# Fitting a minibinder to an SCP domain-containing protein

This site on an SCP domain-containing protein poses a mixed chemical problem. Tryptophan rings and the backbone of a strand lie among arginines, acidic residues and a histidine, and a binder must compensate for the water it strips from any polar group.

Target sequence: MSDPSVTSAAPPAPSSNTPSIATSGSPSNTFAGMLNGVRADNGAESVSYDARLGTAARRHANDMAANNFFSHTGSDGSSGGDRITDAGYNWRTWGENIARGQQDERAVLNAWVNSPGHQRNNVNPRFEDFALAKADSNRGPYWVLLLAAEQ

Starting minibinder, 83 residues: MRKLTKEEKKELKKLTKAFVKYIKDNNAYDIEDFLEKESKREGVSKEALKIFEELTDEAKEILEKEGFDSVEKLQEVLDRIIK

Structure prediction before any mutation:
Amino acid sequence: MSDPSVTSAAPPAPSSNTPSIATSGSPSNTFAGMLNGVRADNGAESVSYDARLGTAARRHANDMAANNFFSHTGSDGSSGGDRITDAGYNWRTWGENIARGQQDERAVLNAWVNSPGHQRNNVNPRFEDFALAKADSNRGPYWVLLLAAEQ
Amino acid sequence: MRKLTKEEKKELKKLTKAFVKYIKDNNAYDIEDFLEKESKREGVSKEALKIFEELTDEAKEILEKEGFDSVEKLQEVLDRIIK
Repeated sequence: MSDPSVTSAAPPAPSSNTPSIATSGSPSNTFAGMLNGVRADNGAESVSYDARLGTAARRHANDMAANNFFSHTGSDGSSGGDRITDAGYNWRTWGENIARGQQDERAVLNAWVNSPGHQRNNVNPRFEDFALAKADSNRGPYWVLLLAAEQ
Repeated sequence: MRKLTKEEKKELKKLTKAFVKYIKDNNAYDIEDFLEKESKREGVSKEALKIFEELTDEAKEILEKEGFDSVEKLQEVLDRIIK
């Protein structure tokens, strides 16, 4: 029987702000809160969840999980920029982090923070929007973080 | 875009290759970061960097009209503009 887990990778739309502690620097349990905490610690303004980036991130996470590969290039040859464009987001700038195997959002963010190339994307001050997607598979979860700003 | 000299075209083609590599290495499109990094290299013409930024703006407009593609398509579009 087919498991609908291929559709469970997308994170819920995160809260864009924690109203009572938005500028305190306190860690948050949501991915948005944790990412924006890392950004604040590095002098970057907060990013907001964007559903179009979510569509693009889910597409790629699902592609990697379904087709058993781990690459920024989609099985159709697409780049992160292409997938963002196809989702209707007219980007000026974008970045993509991928990961495989981390069990939850805190683990995956910590792994990216400890990788200099991935951390450059996390804290790039030109990005304004983000989305995170997770796709479960028999080989563990695949993760895609997109960060971008519109034209 | 004003007509480019042969030397300007040669330099801009080198910048195109560097930017494509930058995008692949960083898994990100960030022209401002790229230009800042290039401006710190010895022997890089500031005028060429300014022209290159204008070329990337034109390339994005073309890509929006022709359909969005891989970083290889960006290379092809930039090479077309420089010709």

All structures and binding outcomes here are computed rather than measured. Each variant is built on, and compared with, the working design, meaning the best so far. Edited residues belong to the binder and their contact partners to the target.

## The tryptophan surface

Binder Ser70, in helix 4, hydrogen-bonds through its backbone to target Asp82. How is S70L predicted to fare against the starting design?

Result: It fares better in the model, and S70L enters the working design. Leu70 keeps the backbone bond and rests against target Trp91, probably burying more nonpolar surface. Elsewhere, binder Asp33 gains a salt bridge to target Arg126, while binder Asp69 loses its backbone bond to Asp82 and sits near that like charge.

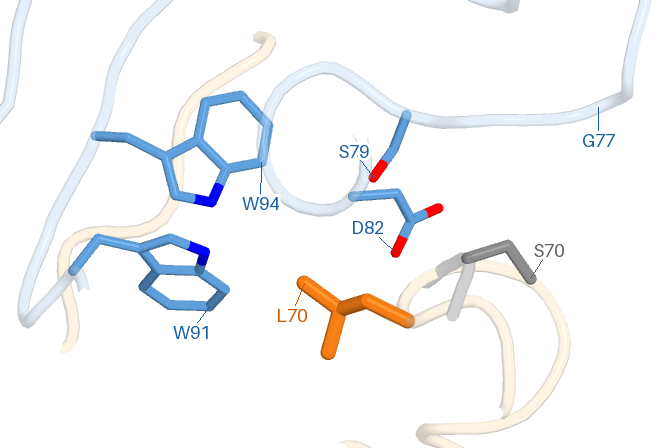
S70L near target Asp82, Trp91 and Trp94, with the old side chain gray, the new one orange and target residues blue. Only one of the repeated predictions is pictured each time, with dashes for its possible hydrogen bonds; the text goes by what most predictions agree on, which may be fewer bonds.

## Around target Arg126 and Trp91

Binder loop residue Asp30 hydrogen-bonds to target Asn124 and lies against Arg126, forming a salt bridge. Binder Lys60, in helix 3, touches Trp91 and hydrogen-bonds to its backbone. Could D30R+K60Y boost binding?

Result: No, predicted binding falls sharply, and the model cannot place the binder reliably. Arg30 may repel target Arg126, and tyrosine may not reproduce lysine's bond, but their effects cannot be separated.

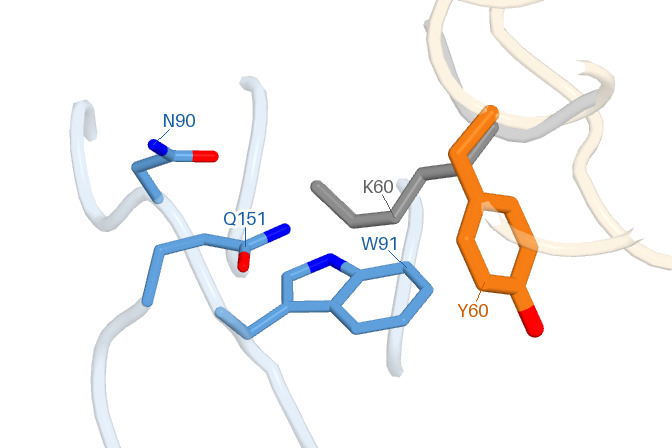
K60Y laid onto the earlier design's pose, near target Asn90, Trp91 and Gln151.

Binder Asp30 and Asp33, the latter in helix 2, both pair with target Arg126. What is the expected outcome of D30E+D33R?

Result: Greatly diminished binding is expected, with no dependable pose. Glutamate keeps the charge but may reach too far, while Arg33 brings positive charge toward the target's arginines. Either could be responsible.

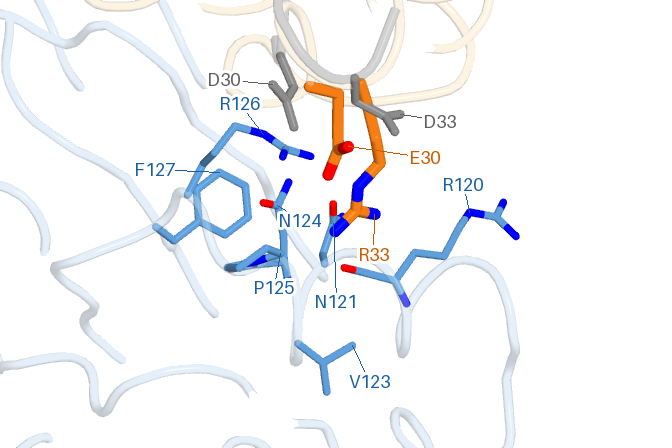
D30E+D33R laid onto the earlier design's pose, near target Arg120, Asn124 and Arg126.

D30S+K60H replaces the binder's aspartate at target Asn124 and Arg126, and its lysine at Trp91. True or false: this variant would outperform the working design.

Result: False, it is predicted to underperform badly, and its placement is uncertain. Serine cannot form a salt bridge and histidine lacks lysine's reach, so both attachments may suffer.

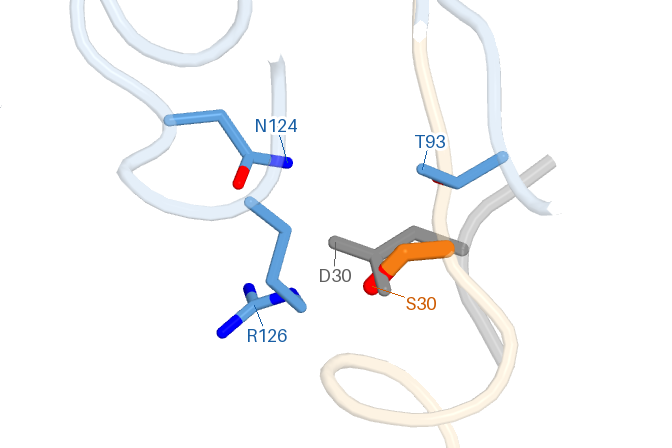
D30S laid onto the earlier design's pose, near target Thr93, Asn124 and Arg126.

Binder Glu32, in helix 2, also leans on target Arg126 and forms a salt bridge with it. Does E32Q weaken or strengthen the grip?

Result: Neither, the modelled grip is essentially unchanged, and the edit is not kept. Gln32 still touches Arg126 without the salt bridge, suggesting that this charge is dispensable.

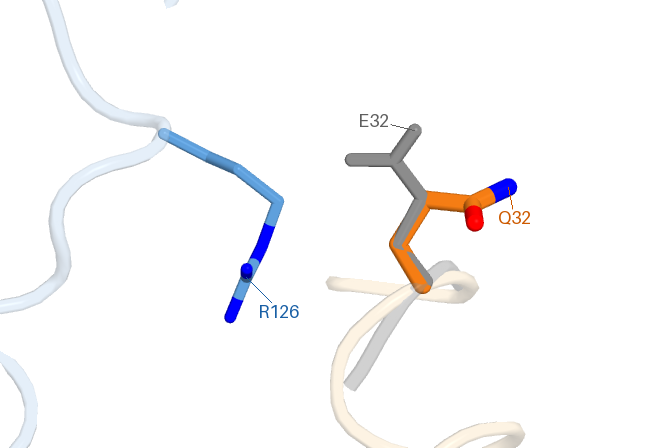
E32Q beside target Arg126.

## Around target Arg120 and Asp82

Binder Asp33 pairs with target Arg126, while binder loop residue Asp69 sits near the similarly charged Asp82. How does D33Y+D69N compare with the working design?

Result: It is predicted to fare better, and both edits are kept. Tyr33 trades the salt bridge for packing against target Arg120, and Asn69 only grazes Gly77 and Asp82. Binder Asn26 loses its backbone bond to Asn121. The gain may reflect new packing, relieved repulsion or both.

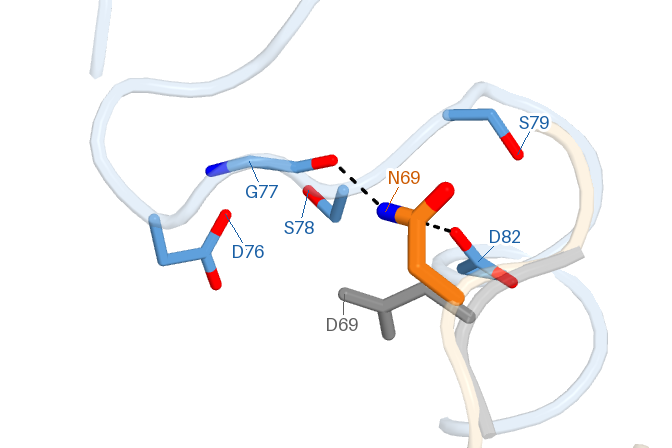
D69N near target Gly77, Ser79 and Asp82.

Binder loop residue Ala28 makes only faint contact with target Trp94, Gly95 and Asn121. Could A28K improve binding?

Result: No, computed binding drops steeply. Lys28 approaches the positive charge of target Arg120, and a new contact between binder Val71 and target Ser79 does not compensate. The position may have little room for a long side chain, with repulsion adding to the cost.

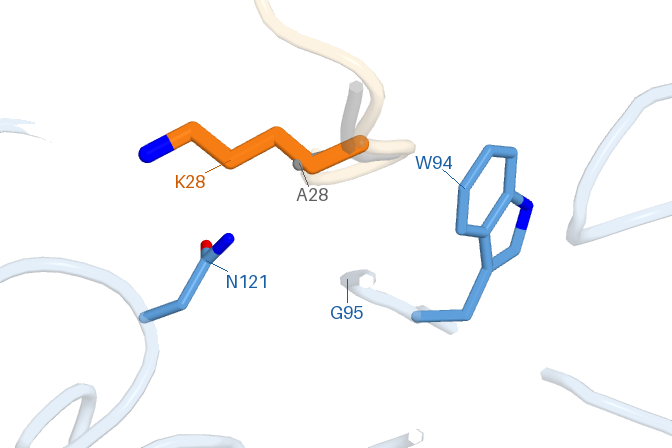
A28K near target Trp94, Gly95 and Asn121.

Binder Tyr33 rests on target Arg120, and binder Leu70 now touches both Trp91 and Trp94. What outcome is expected from Y33E+L70Q?

Result: Diminished binding is predicted. Glu33 merely brushes target Arg120, Asn124 and Arg126, while Gln70 keeps the backbone bond to Asp82 but leaves the tryptophans. Lost packing at either position plausibly outweighs the restored bond between binder Asn26 and target Asn121.

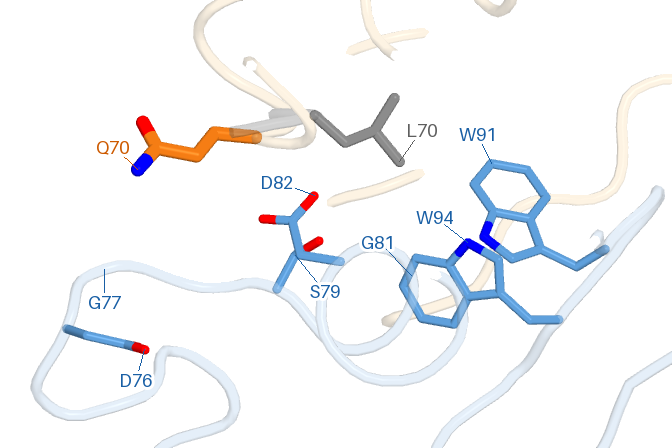
L70Q near target Asp82, Trp91 and Trp94.

## The target strand and its neighbours

Binder loop residue Tyr29 lies against target Trp91 and Trp94, and its backbone hydrogen-bonds to Thr93 and the Trp94 backbone. Binder Lys60 bonds to Trp91. True or false: Y29V+K60I would outperform the working design.

Result: False, it falls far behind in the prediction. Val29 retains the same partners, and Ile60 touches Trp91 without the hydrogen bond. That missing bond, or valine's smaller surface, could explain the drop.

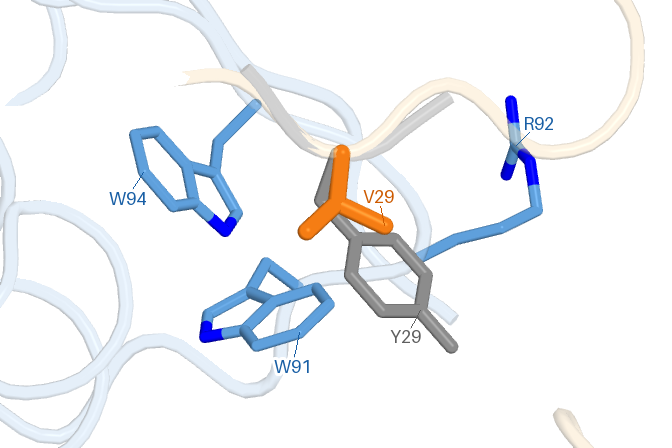
Y29V near target Trp91, Arg92 and Trp94.

Binder Ala28 skims target Trp94, Gly95 and Asn121, while binder Lys60 holds the Trp91 backbone. Does A28L+K60M loosen or tighten the grip?

Result: It greatly loosens the predicted grip, leaving no trustworthy pose. Leucine may crowd the strand, and methionine's side chain cannot donate lysine's hydrogen bond.

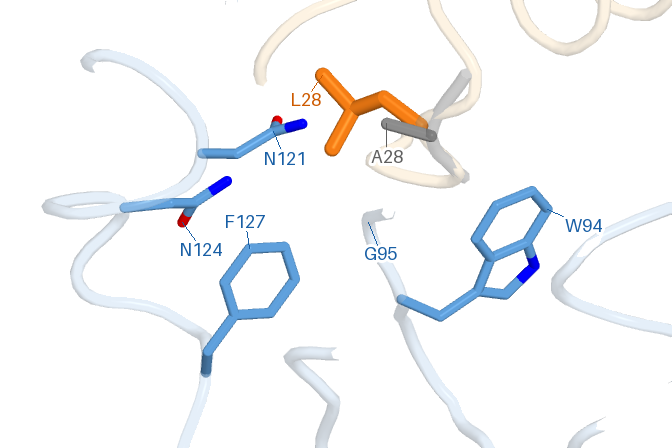
A28L near target Trp94, Gly95 and Asn121.

Binder loop residue Asn27 touches and hydrogen-bonds to target His72, and pairs backbone to backbone with Glu96. Binder Glu32 rests against Arg126. How does N27H+E32A fare?

Result: It fares better in the model, and both edits carry forward. His27 keeps the packing and backbone pairing but loses the hydrogen bond to His72. Ala32 scarcely reaches Arg126, and binder Asn69 now packs against target Asp82. These contacts do not clearly explain the gain, and neither edit can take sole credit.

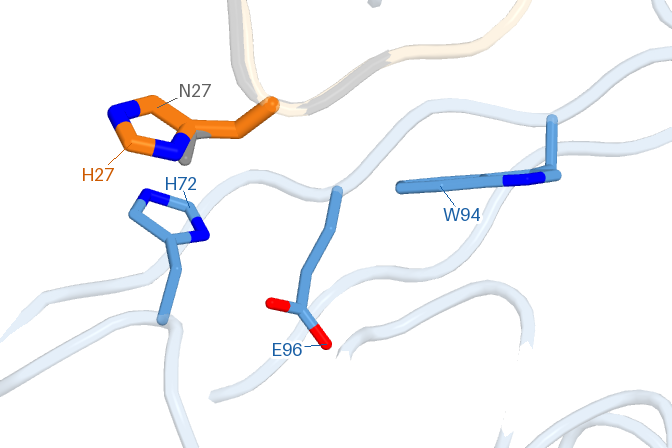
N27H near target His72, Trp94 and Glu96.

Binder Ala28 lightly touches the target strand, and binder Leu70 contacts both tryptophans. Could A28E+L70S boost binding?

Result: No, predicted binding is much weaker. Glu28 forms a salt bridge with target Arg120, but binder Asn26 loses its hydrogen bond to that arginine. Ser70 keeps only the backbone bond to Asp82. Crowding at position 28 or lost packing at 70 may outweigh the new charge pair.

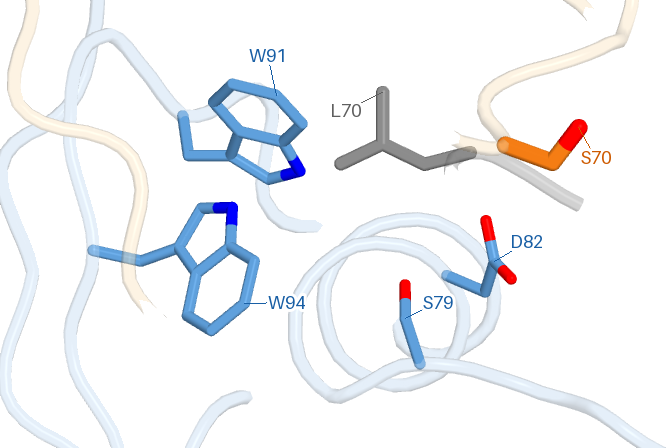
L70S near target Asp82, Trp91 and Trp94.

Binder His27 contacts target His72 and Glu96, and binder Lys60 now hydrogen-bonds to Asn90 as well as Trp91. What is expected of H27F+K60I?

Result: Severely diminished binding is expected, and no reliable arrangement emerges. Isoleucine cannot supply lysine's hydrogen bonds, though the larger, nonpolar ring at position 27 may also contribute.

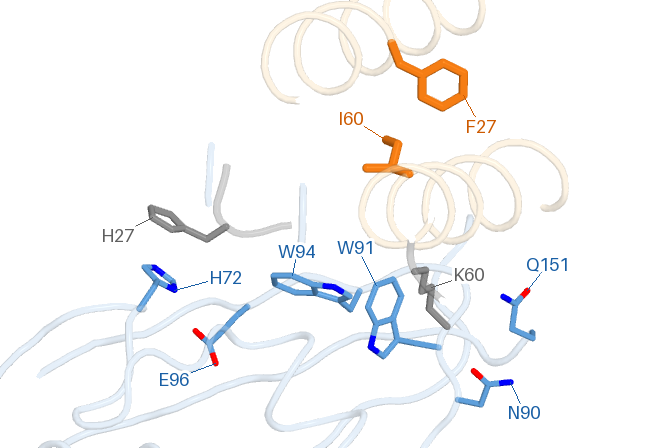
H27F+K60I laid onto the earlier design's pose, near target His72, Asn90, Trp91 and Glu96.

Binder Tyr29 sits against target Trp91 and Trp94. True or false: Y29D would outperform the working design.

Result: False, it is predicted to do far worse, with no settled pose. A short, charged side chain probably cannot replace the broad contact that an aromatic ring offers the tryptophans.

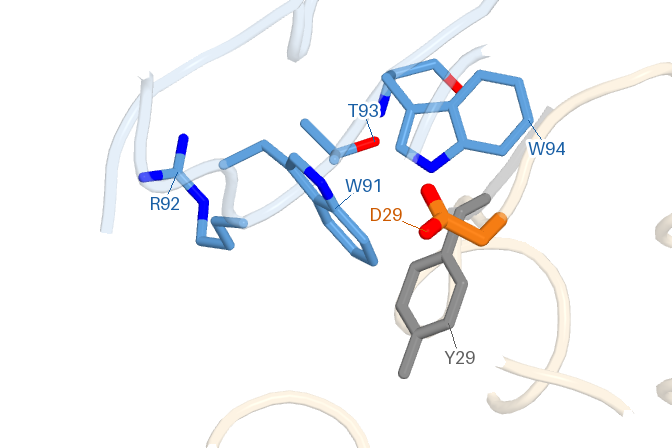
Y29D laid onto the earlier design's pose, near target Trp91, Thr93 and Trp94.

Binder Asp30 engages target Asn124 and Arg126, while binder Asn69 touches Asp82 and hydrogen-bonds to the Gly77 backbone. Does D30S+N69K weaken or strengthen the grip?

Result: It greatly weakens the modelled grip, and the binder's position becomes uncertain. Losing the Asp30 carboxylate is a plausible cause, though Lys69 may share the blame.

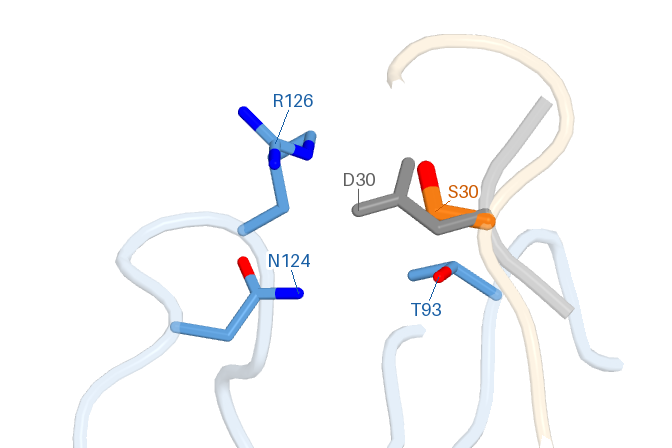
D30S laid onto the earlier design's pose, beside target Asn124 and Arg126.

Binder Ala28 grazes target Trp94, Gly95 and Asn121, and binder Lys60 bonds to Asn90 and Trp91. How does A28M+K60L fare against the working design?

Result: It fares far worse in the prediction, without a credible pose. Extra bulk at position 28 and the loss of a hydrogen-bond donor at 60 are both possible reasons.

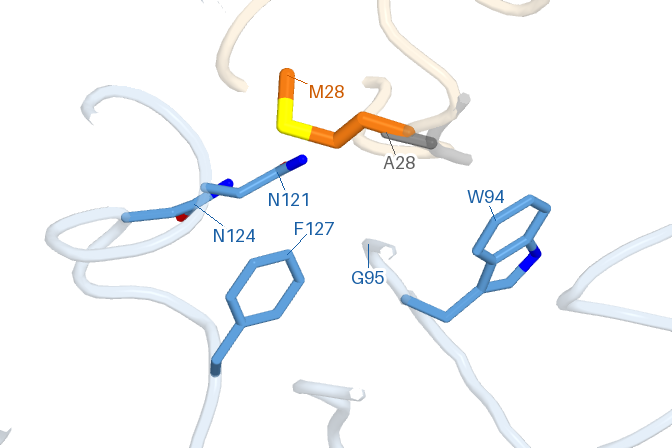
A28M near target Trp94, Gly95 and Asn121.

## What this target wants

The best design carries N27H+E32A+D33Y+D69N+S70L. It is predicted to bind far better than the start, with a confidently modelled interface.

Final sequence: MRKLTKEEKKELKKLTKAFVKYIKDNHAYDIAYFLEKESKREGVSKEALKIFEELTDEAKEILEKEGFNLVEKLQEVLDRIIK

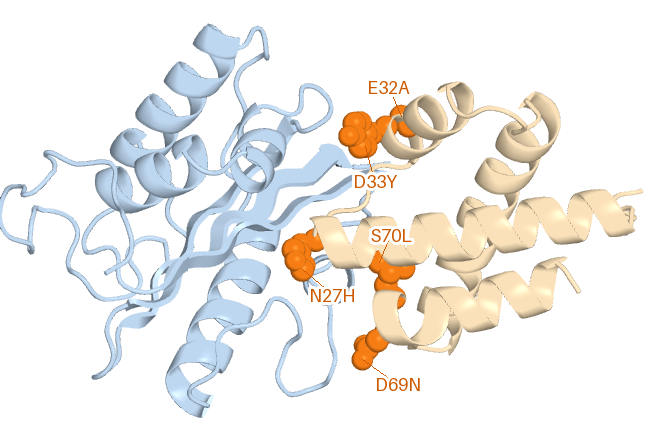
The final complex, with the target pale blue, the binder pale orange and side chains that differ from the start as orange spheres.

The predictions favor a binder loop that pairs with the target strand through the backbones of positions 27 and 29, with a small alanine between them. They also favor covering target Trp91 and Trp94 with an aromatic Tyr29 and a nonpolar Leu70. Single edits support the choices at 28, 29 and 70.

Around this core, binder Asn26 bonds to target Arg120, the short acidic Asp30 engages Asn124 and Arg126, and the long Lys60 donates hydrogen bonds to Asn90 and Trp91. Every variant replacing Asp30 or Lys60 has far weaker predicted binding, although each includes a second edit. Binder Tyr33 with neutral Asn69, and His27 with Ala32, are favored as pairs, and position 32 appears to need no charge.

The predictions argue against enlarging binder position 28, putting small or polar side chains against the tryptophans, or giving up Asp30 or Lys60.